Engineer: The target is a peroxidase-related enzyme from Gammaproteobacteria.

Target sequence: LTDKGIFYTAGGLPRAERELAATVASKINGCIYCASVHARKAAQLAKDETAVDTLLAVTPGEDLRDGQSPRWQAEIDAAAALSVTPPALNADHLAALDEQGLDTLAQLDLLQSSGRSR

Starting minibinder: MRIEVIPFGKLLLVTADDVVFIFDPNGNIIFFHDAAHPDLRALTREDRRRIRRILRKGRAAYRQARRILAAQ

Computed backbone of the complex, before any changes:
């Protein structure tokens, strides 16, 4: 299978936000190379290098959400909550995504993008 | 083992220890994430036993949640 299949499955989540979720997961998992690859793609697709650079620069243990839009904050929170050990993902994360306009399929896409990343 | 079941649209999200999975309305697992093995590397025999136990208990929790929701 090609890497394209991982990021082109059905769903309503824009590719930039799928790459954002992967960036968050990779950063938490400690794969600096993986995080940089996903972050650069997210920046290119979103045309917002400042937001992505801010995310990458966050010191471990610091709040990954700072300086991000409300929608990206909800996405970052959920992706991070899935990626920590043990997962902290809960109903509040899913409700926040819903509030930001992600339907169930977009939320599933976000979780798949985060869960498949190293 | 800590297990939570969370409604997720028409789906049910289950967390069990280091694992998160999602059931569709027919009881199929359509999403699976093991925080202990996020890159899906080859699993040891012990990992497979752990995952099977988690899935068994998660499926039991799913059936219980379905019964509770159906009673409403």
């Amino acid at each position: 299978l090609t890497d394209k299949g991982i990021f082109y499955t059905a769903g309503g989540l824009p590719r930039a936000e799928r790459e954002l979720a992967a960036t968050v997961a990779s950063k938490i998992n400690g794969c600096i190379y993986c995080a940089s690859v996903h972050a650069r793609k997210a920046a290119q697709l979103a045309k917002d290098e400042t937001a992505v650079d801010t995310l990458l620069a966050v010191t471990p243990g610091e709040d990954l959400r700072d300086g991000q839009s409300p929608r990206w904050q909800a996405e970052i929170d959920a992706a991070a909550a899935l990626s920590v050990t043990p997962p902290a993902l809960n109903a509040d994360h899913l409700a926040a995504l819903d509030e930001q306009g992600l339907d169930t399929l977009a939320q599933l896409d976000l979780l798949q993008s985060s869960g498949r990343s190293r | 083992m800590r297990i939570e079941v969370i409604p997720f649209g028409k789906l049910l999200l289950v967390t069990a220890d280091d694992v998160v999975f999602i059931f569709d309305p027919n009881g199929n697992i359509i999403f699976f994430h093991d925080a202990a093995h996020p890159d899906l590397r080859a699993l040891t025999r012990e990992d497979r036993r752990r995952i099977r136990r988690i899935l068994r208990k998660g499926r039991a929790a799913y059936r219980q949640a379905r019964r509770i929701l159906a009673a409403q």

Analyst: All structures and binding effects discussed here are computed, not measured.

Engineer: For the first round, evaluate the effect of I22V on the binder's affinity.

Analyst: Predicted affinity increases. Ile22, on the binder's third strand, only grazes the target's Leu108 and Leu111. Val22 settles against Leu108, as does the binder's Leu11, so the smaller side chain may let the sheet fit this hydrophobic helix better. This becomes the working design.

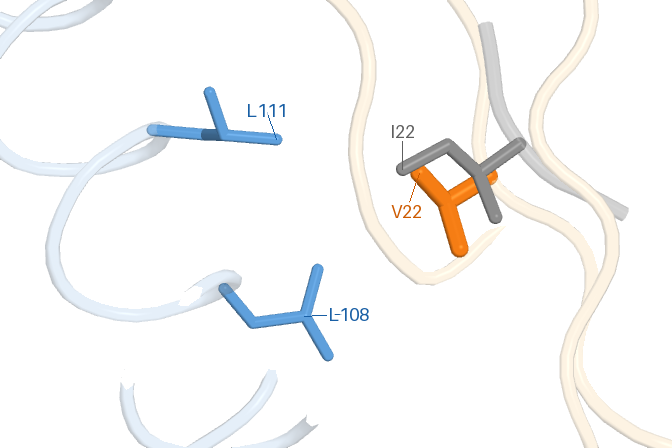
I22V, with the old side chain in gray, the new one in orange, and target residues Leu108 and Leu111 in blue. Dashes in these pictures mark polar contacts in a single prediction; the text counts only contacts that most of the models share.

Engineer: Predict what F8T does to complex formation.

Analyst: Complex formation is predicted to be strongly disfavoured. Phe8, on the binder's first strand, lies against the target's Leu94, Thr104, Gln107, Leu108 and Leu111. With threonine, no reliable bound arrangement emerges. A small polar side chain probably cannot cover that broad, mostly nonpolar patch. Phe8 stays.

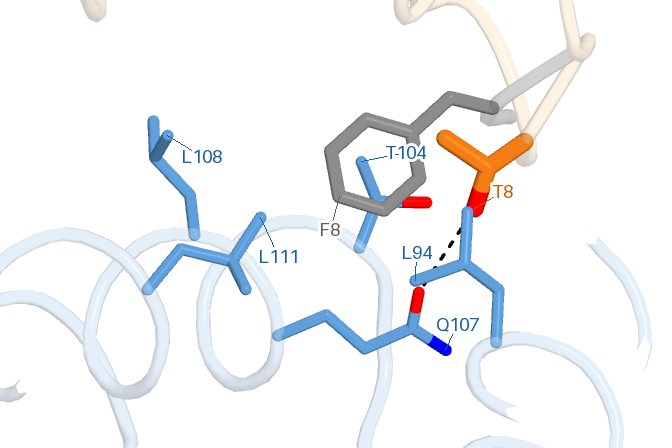
F8T beside target residues Leu94, Thr104, Gln107, Leu108 and Leu111.

Engineer: What's the binding outcome of P38M?

Analyst: No meaningful shift is predicted. The binder's loop residue Pro38 brushes target Gly115, whereas methionine reaches target Asn29. Meanwhile, target Leu108 gains contact with binder Phe31 and loses it with binder Leu11. It looks like an even trade, and the change is not kept.

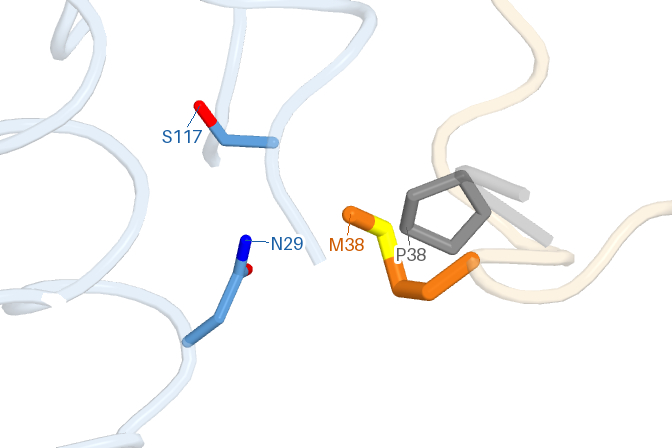
P38M with target residues Asn29 and Ser117.

Engineer: Is binding impaired or enhanced by V20M+F31H?

Analyst: It is predicted to be severely impaired. The binder's Val20, on strand three, touches target Leu82 and Pro87, and its Phe31, on strand four, touches target Leu82, Leu111 and Gln112. The variant cannot be placed on the target with confidence. Methionine may crowd the site, or histidine may be too polar for the leucines, but this pair cannot tell us which. Both are dropped.

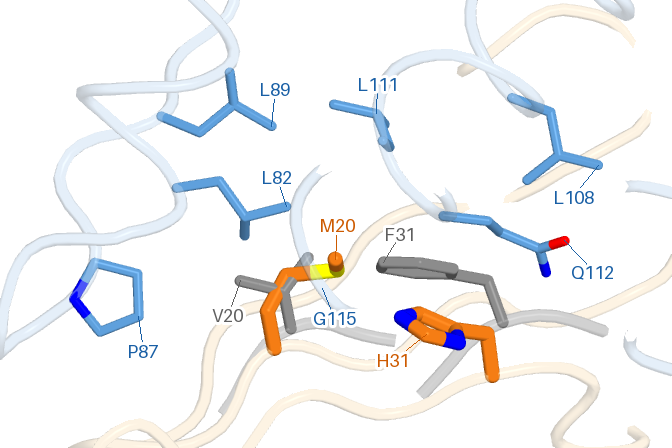
V20M+F31H among target residues including Leu82, Pro87, Leu111 and Gln112.

Engineer: Is F8L+L13V an improvement over the working design?

Analyst: No, it's a predicted step backward. At binder position 8, leucine keeps target Thr104 and Gln107 but loses all three leucines that phenylalanine reaches. On strand two, binder Leu13 skims target Leu89, Leu94 and Leu111, and valine skims only the first two. The binder shifts, bringing its Ile6 against Leu94. Shrinking both side chains may leave the patch underfilled, and neither change is kept.

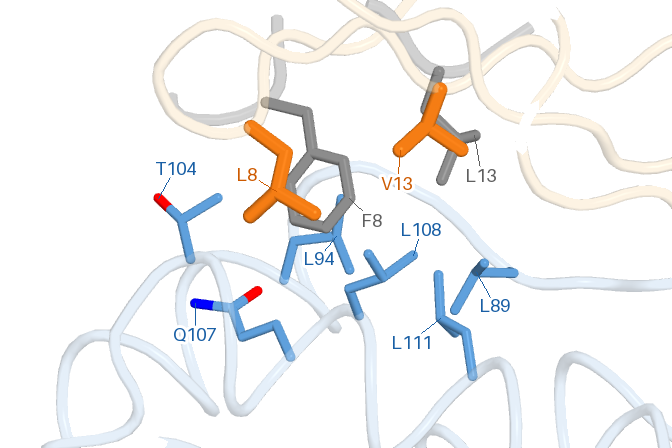
F8L+L13V with target residues Leu89, Leu94, Thr104, Gln107, Leu108 and Leu111.

Engineer: Would F8Y+H33F bind better or worse than the working design?

Analyst: Far worse, by prediction. His33, on the binder's fourth strand, hydrogen-bonds to the backbone of target Leu82 and rests against that residue and Gly115. Phenylalanine cannot make that bond, while tyrosine at binder position 8 would bring a hydroxyl toward the target's leucines. Either could be costly, but there is no dependable complex to inspect. The working design stands.

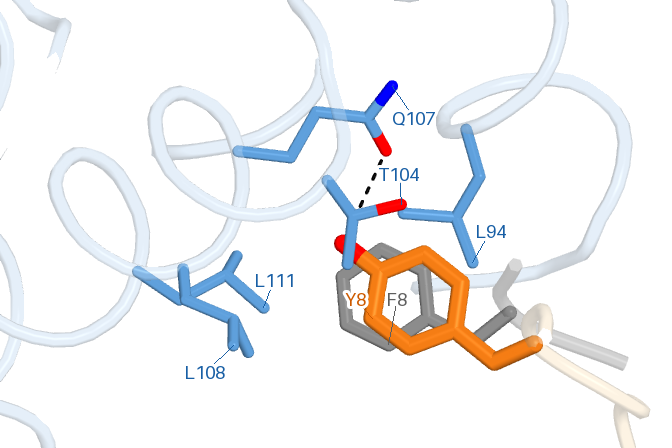
F8Y with target residues Leu94, Thr104, Gln107, Leu108 and Leu111.

Engineer: Evaluate the effect of F8L+H33F on affinity.

Analyst: There is no discernible effect on computed affinity. Binder Leu8 retains only target Gln107. Binder Phe33 gives up the hydrogen bond but keeps target Leu82 and Gly115 and adds Arg118. The binder's Ile6 and Leu13 gain contacts with target Leu94 and Leu89, which may help offset the losses. Since Phe33 is tolerated here, tyrosine is the likelier problem in the previous round. Neither change is adopted.

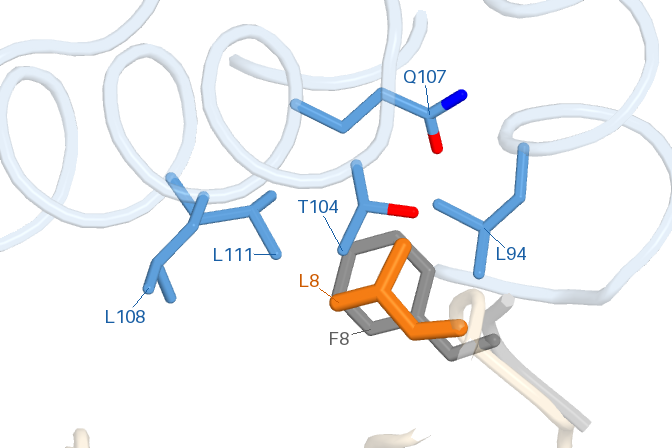
F8L with target residues Leu94, Thr104, Gln107, Leu108 and Leu111.

Engineer: Predict the outcome of R41K+L43D on complex formation.

Analyst: Complex formation is predicted to be favoured. Neither binder loop position has a lasting target contact beforehand. Afterward, Asp43 still has none, and Lys41 sits near the target's Arg118, another positive charge. Binder Pro38 gains target Asn29, but several contacts disappear, including the hydrogen bond from binder His33. The contacts do not explain the gain. Both changes enter the working design.

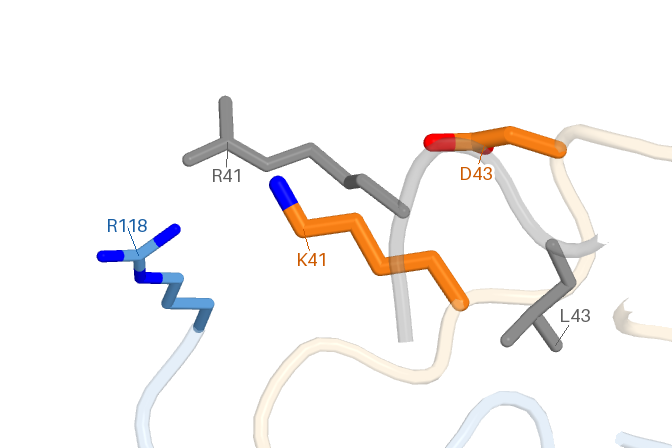
R41K+L43D with target Arg118, the old binder overlaid on the new pose.

Engineer: What's the binding outcome of L40I+A42S?

Analyst: No real shift is expected. In the binder's loop, Leu40 has a backbone hydrogen bond with target Arg116 that Ile40 lacks, and position 42 makes no persistent contact either way. That bond seems to contribute little. Leu40 and Ala42 stay.

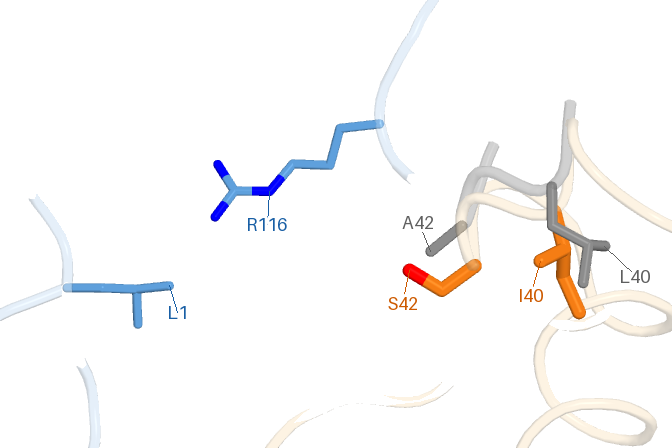
L40I+A42S with target residues Leu1 and Arg116.

Engineer: Is binding impaired or enhanced by L11G+L13V?

Analyst: Neither; it's predicted to be preserved. On the binder's second strand, Gly11 loses the leucine's contact with target Thr104, while Val13 now sits against target Leu94. Binder Phe8 loses target Leu111, but binder Ile6 and Ile30 pick up target Leu94 and Leu108, respectively. Neighbouring hydrophobic residues appear to compensate. The pair is not carried forward.

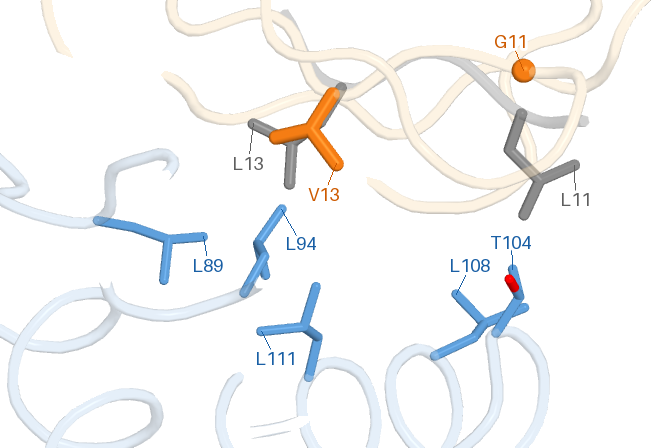
L11G+L13V with target residues Leu89, Leu94, Thr104, Leu108 and Leu111.

Engineer: Is K41R an improvement over the working design?

Analyst: No, it's predicted to be on par. Binder Lys41 lies near target Arg118, while the restored arginine has no stable partner. Because this reversal makes little difference, L43D may account for the earlier gain, though not through any direct contact. Lys41 stays.

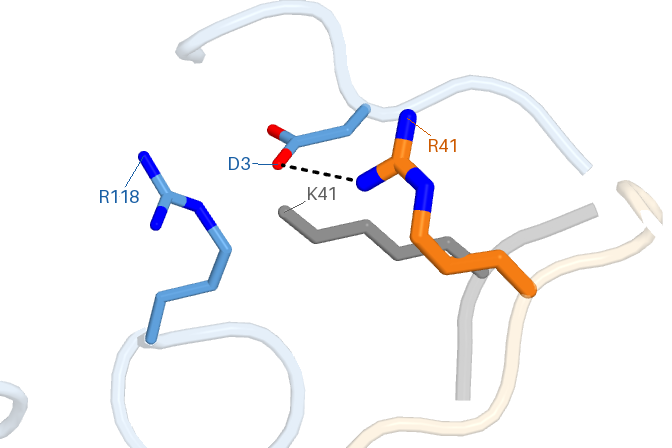
K41R with target residues Asp3 and Arg118.

Engineer: Would D18V bind better or worse?

Analyst: Neither; modelled binding is about the same. Aspartate and valine at this binder loop position both just graze the target's Pro86 and Pro87, so a more hydrophobic side chain probably has little surface to bury. A backbone hydrogen bond appears between binder Ala35 and target Thr85 without evident benefit. Asp18 stays.

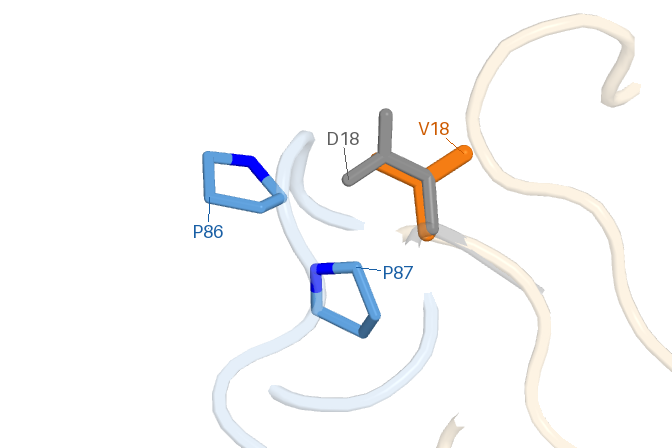
D18V beside target residues Pro86 and Pro87.

Engineer: Evaluate the effect of A42G+L55F on affinity.

Analyst: Predicted affinity is essentially unchanged. Binder position 42, in a loop, and position 55, in the first helix, have no consistent target contact before or after, which fits that result. Binder Asp39 gains a contact with target Arg118, apparently a minor one. The changes are set aside.

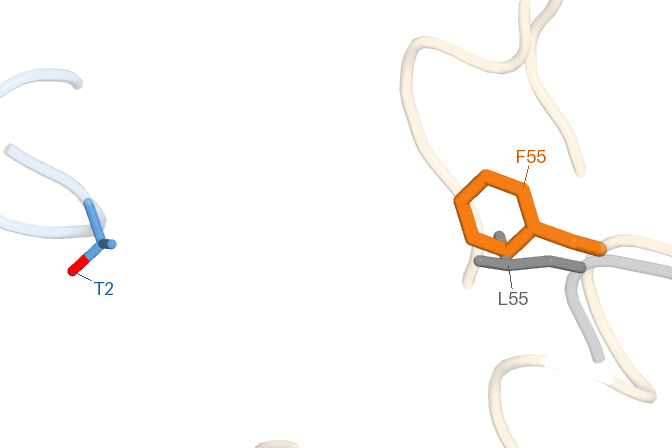
L55F with target residue Thr2.

Engineer: Predict how F31W affects complex formation.

Analyst: Complex formation is predicted to be disfavoured. Binder Phe31 now touches target Leu82, Leu111, Gln112 and Gly115, and tryptophan keeps only the first three. Binder Phe8 also loses target Leu111, and binder Pro38 loses target Asn29, although binder Ala35 gains contacts with target Thr85 and Pro87. The larger ring may disturb how the sheet sits. Phe31 is retained.

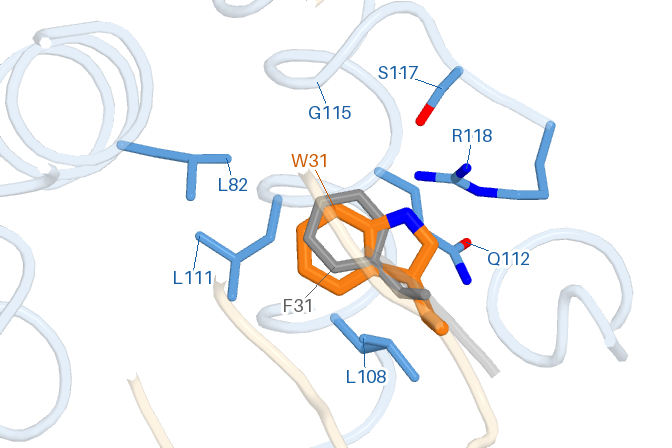
F31W among target residues including Leu82, Leu111, Gln112 and Gly115.

Engineer: What's the binding outcome of T15I?

Analyst: A predicted improvement. Thr15, on the binder's second strand, lightly touches target Pro87, and isoleucine lightly touches both Pro87 and Leu89. Binder Asp18 now rests on target Pro86, and binder Ala36 gains a backbone hydrogen bond with target Thr85. Isoleucine keeps the branched shape that suits a strand while removing a hydroxyl, which may help the binder settle against this largely nonpolar target loop. It joins the working design.

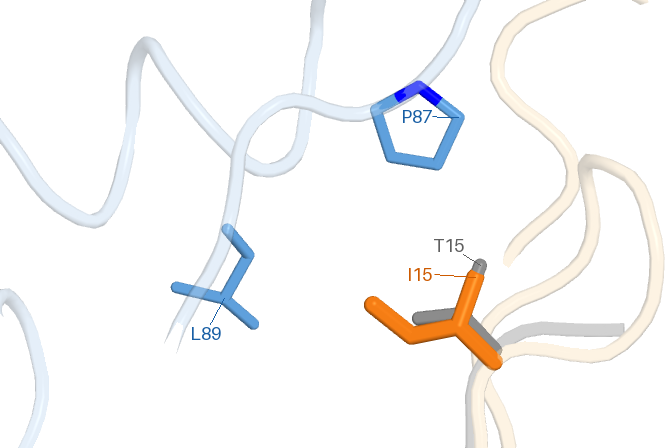
T15I beside target residues Pro87 and Leu89.

Engineer: With that in place, is binding impaired or enhanced by K41R?

Analyst: Neither; it's expected to be preserved. This time binder Lys41 has no lasting contact, and it is arginine that lies near target Arg118. The choice between these positive side chains again seems unimportant, and lysine stays.

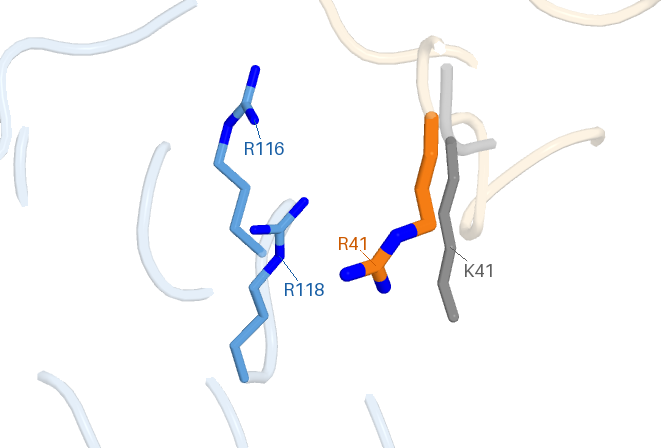
K41R with target residues Arg116 and Arg118.

Engineer: Which design comes out best overall?

Analyst: The one carrying T15I+I22V+R41K+L43D. It is predicted to bind far better than the starting design, and its interface is modelled with confidence.

Final sequence: MRIEVIPFGKLLLVIADDVVFVFDPNGNIIFFHDAAHPDLKADTREDRRRIRRILRKGRAAYRQARRILAAQ

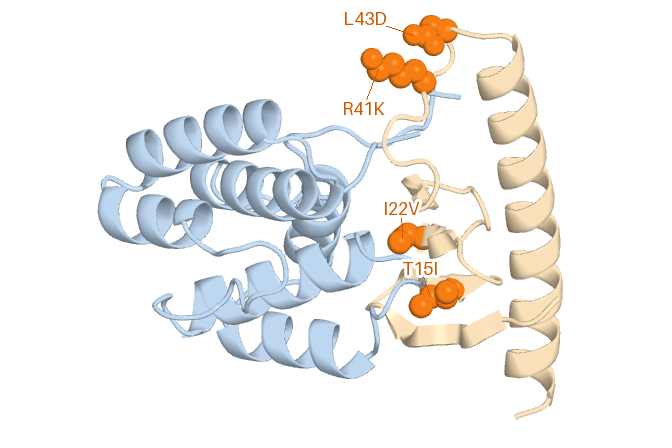
The whole final complex, with the target in pale blue, the binder in pale orange, and side chains that differ from the start as orange spheres.

Engineer: What does this target want from a binder?

Analyst: The predictions favour a hydrophobic sheet face with carefully sized side chains. Binder Phe8 spans target Leu94, Thr104, Gln107, Leu108 and Leu111, while binder Phe31 covers target Leu82, Leu111 and Gln112. Around them, the binder's Ile6 meets target Asn90 and Ala91, and its Val20 and His33 meet target Leu82. Valine is preferred to isoleucine at binder position 22, and isoleucine to threonine at 15. Lys41 with Asp43 is also favoured, for reasons the contacts leave open.

The predictions argue against threonine at binder position 8 and tryptophan at 31. Tyrosine at 8, methionine at 20 and histidine at 31 are suspect, though each appears only in a pair. Leucine at 8 covers less of the target and holds level with Phe33 but not with Val13, so phenylalanine is the safer choice. The changes tried at binder positions 18, 38, 40, 42 and 55 make little predicted difference.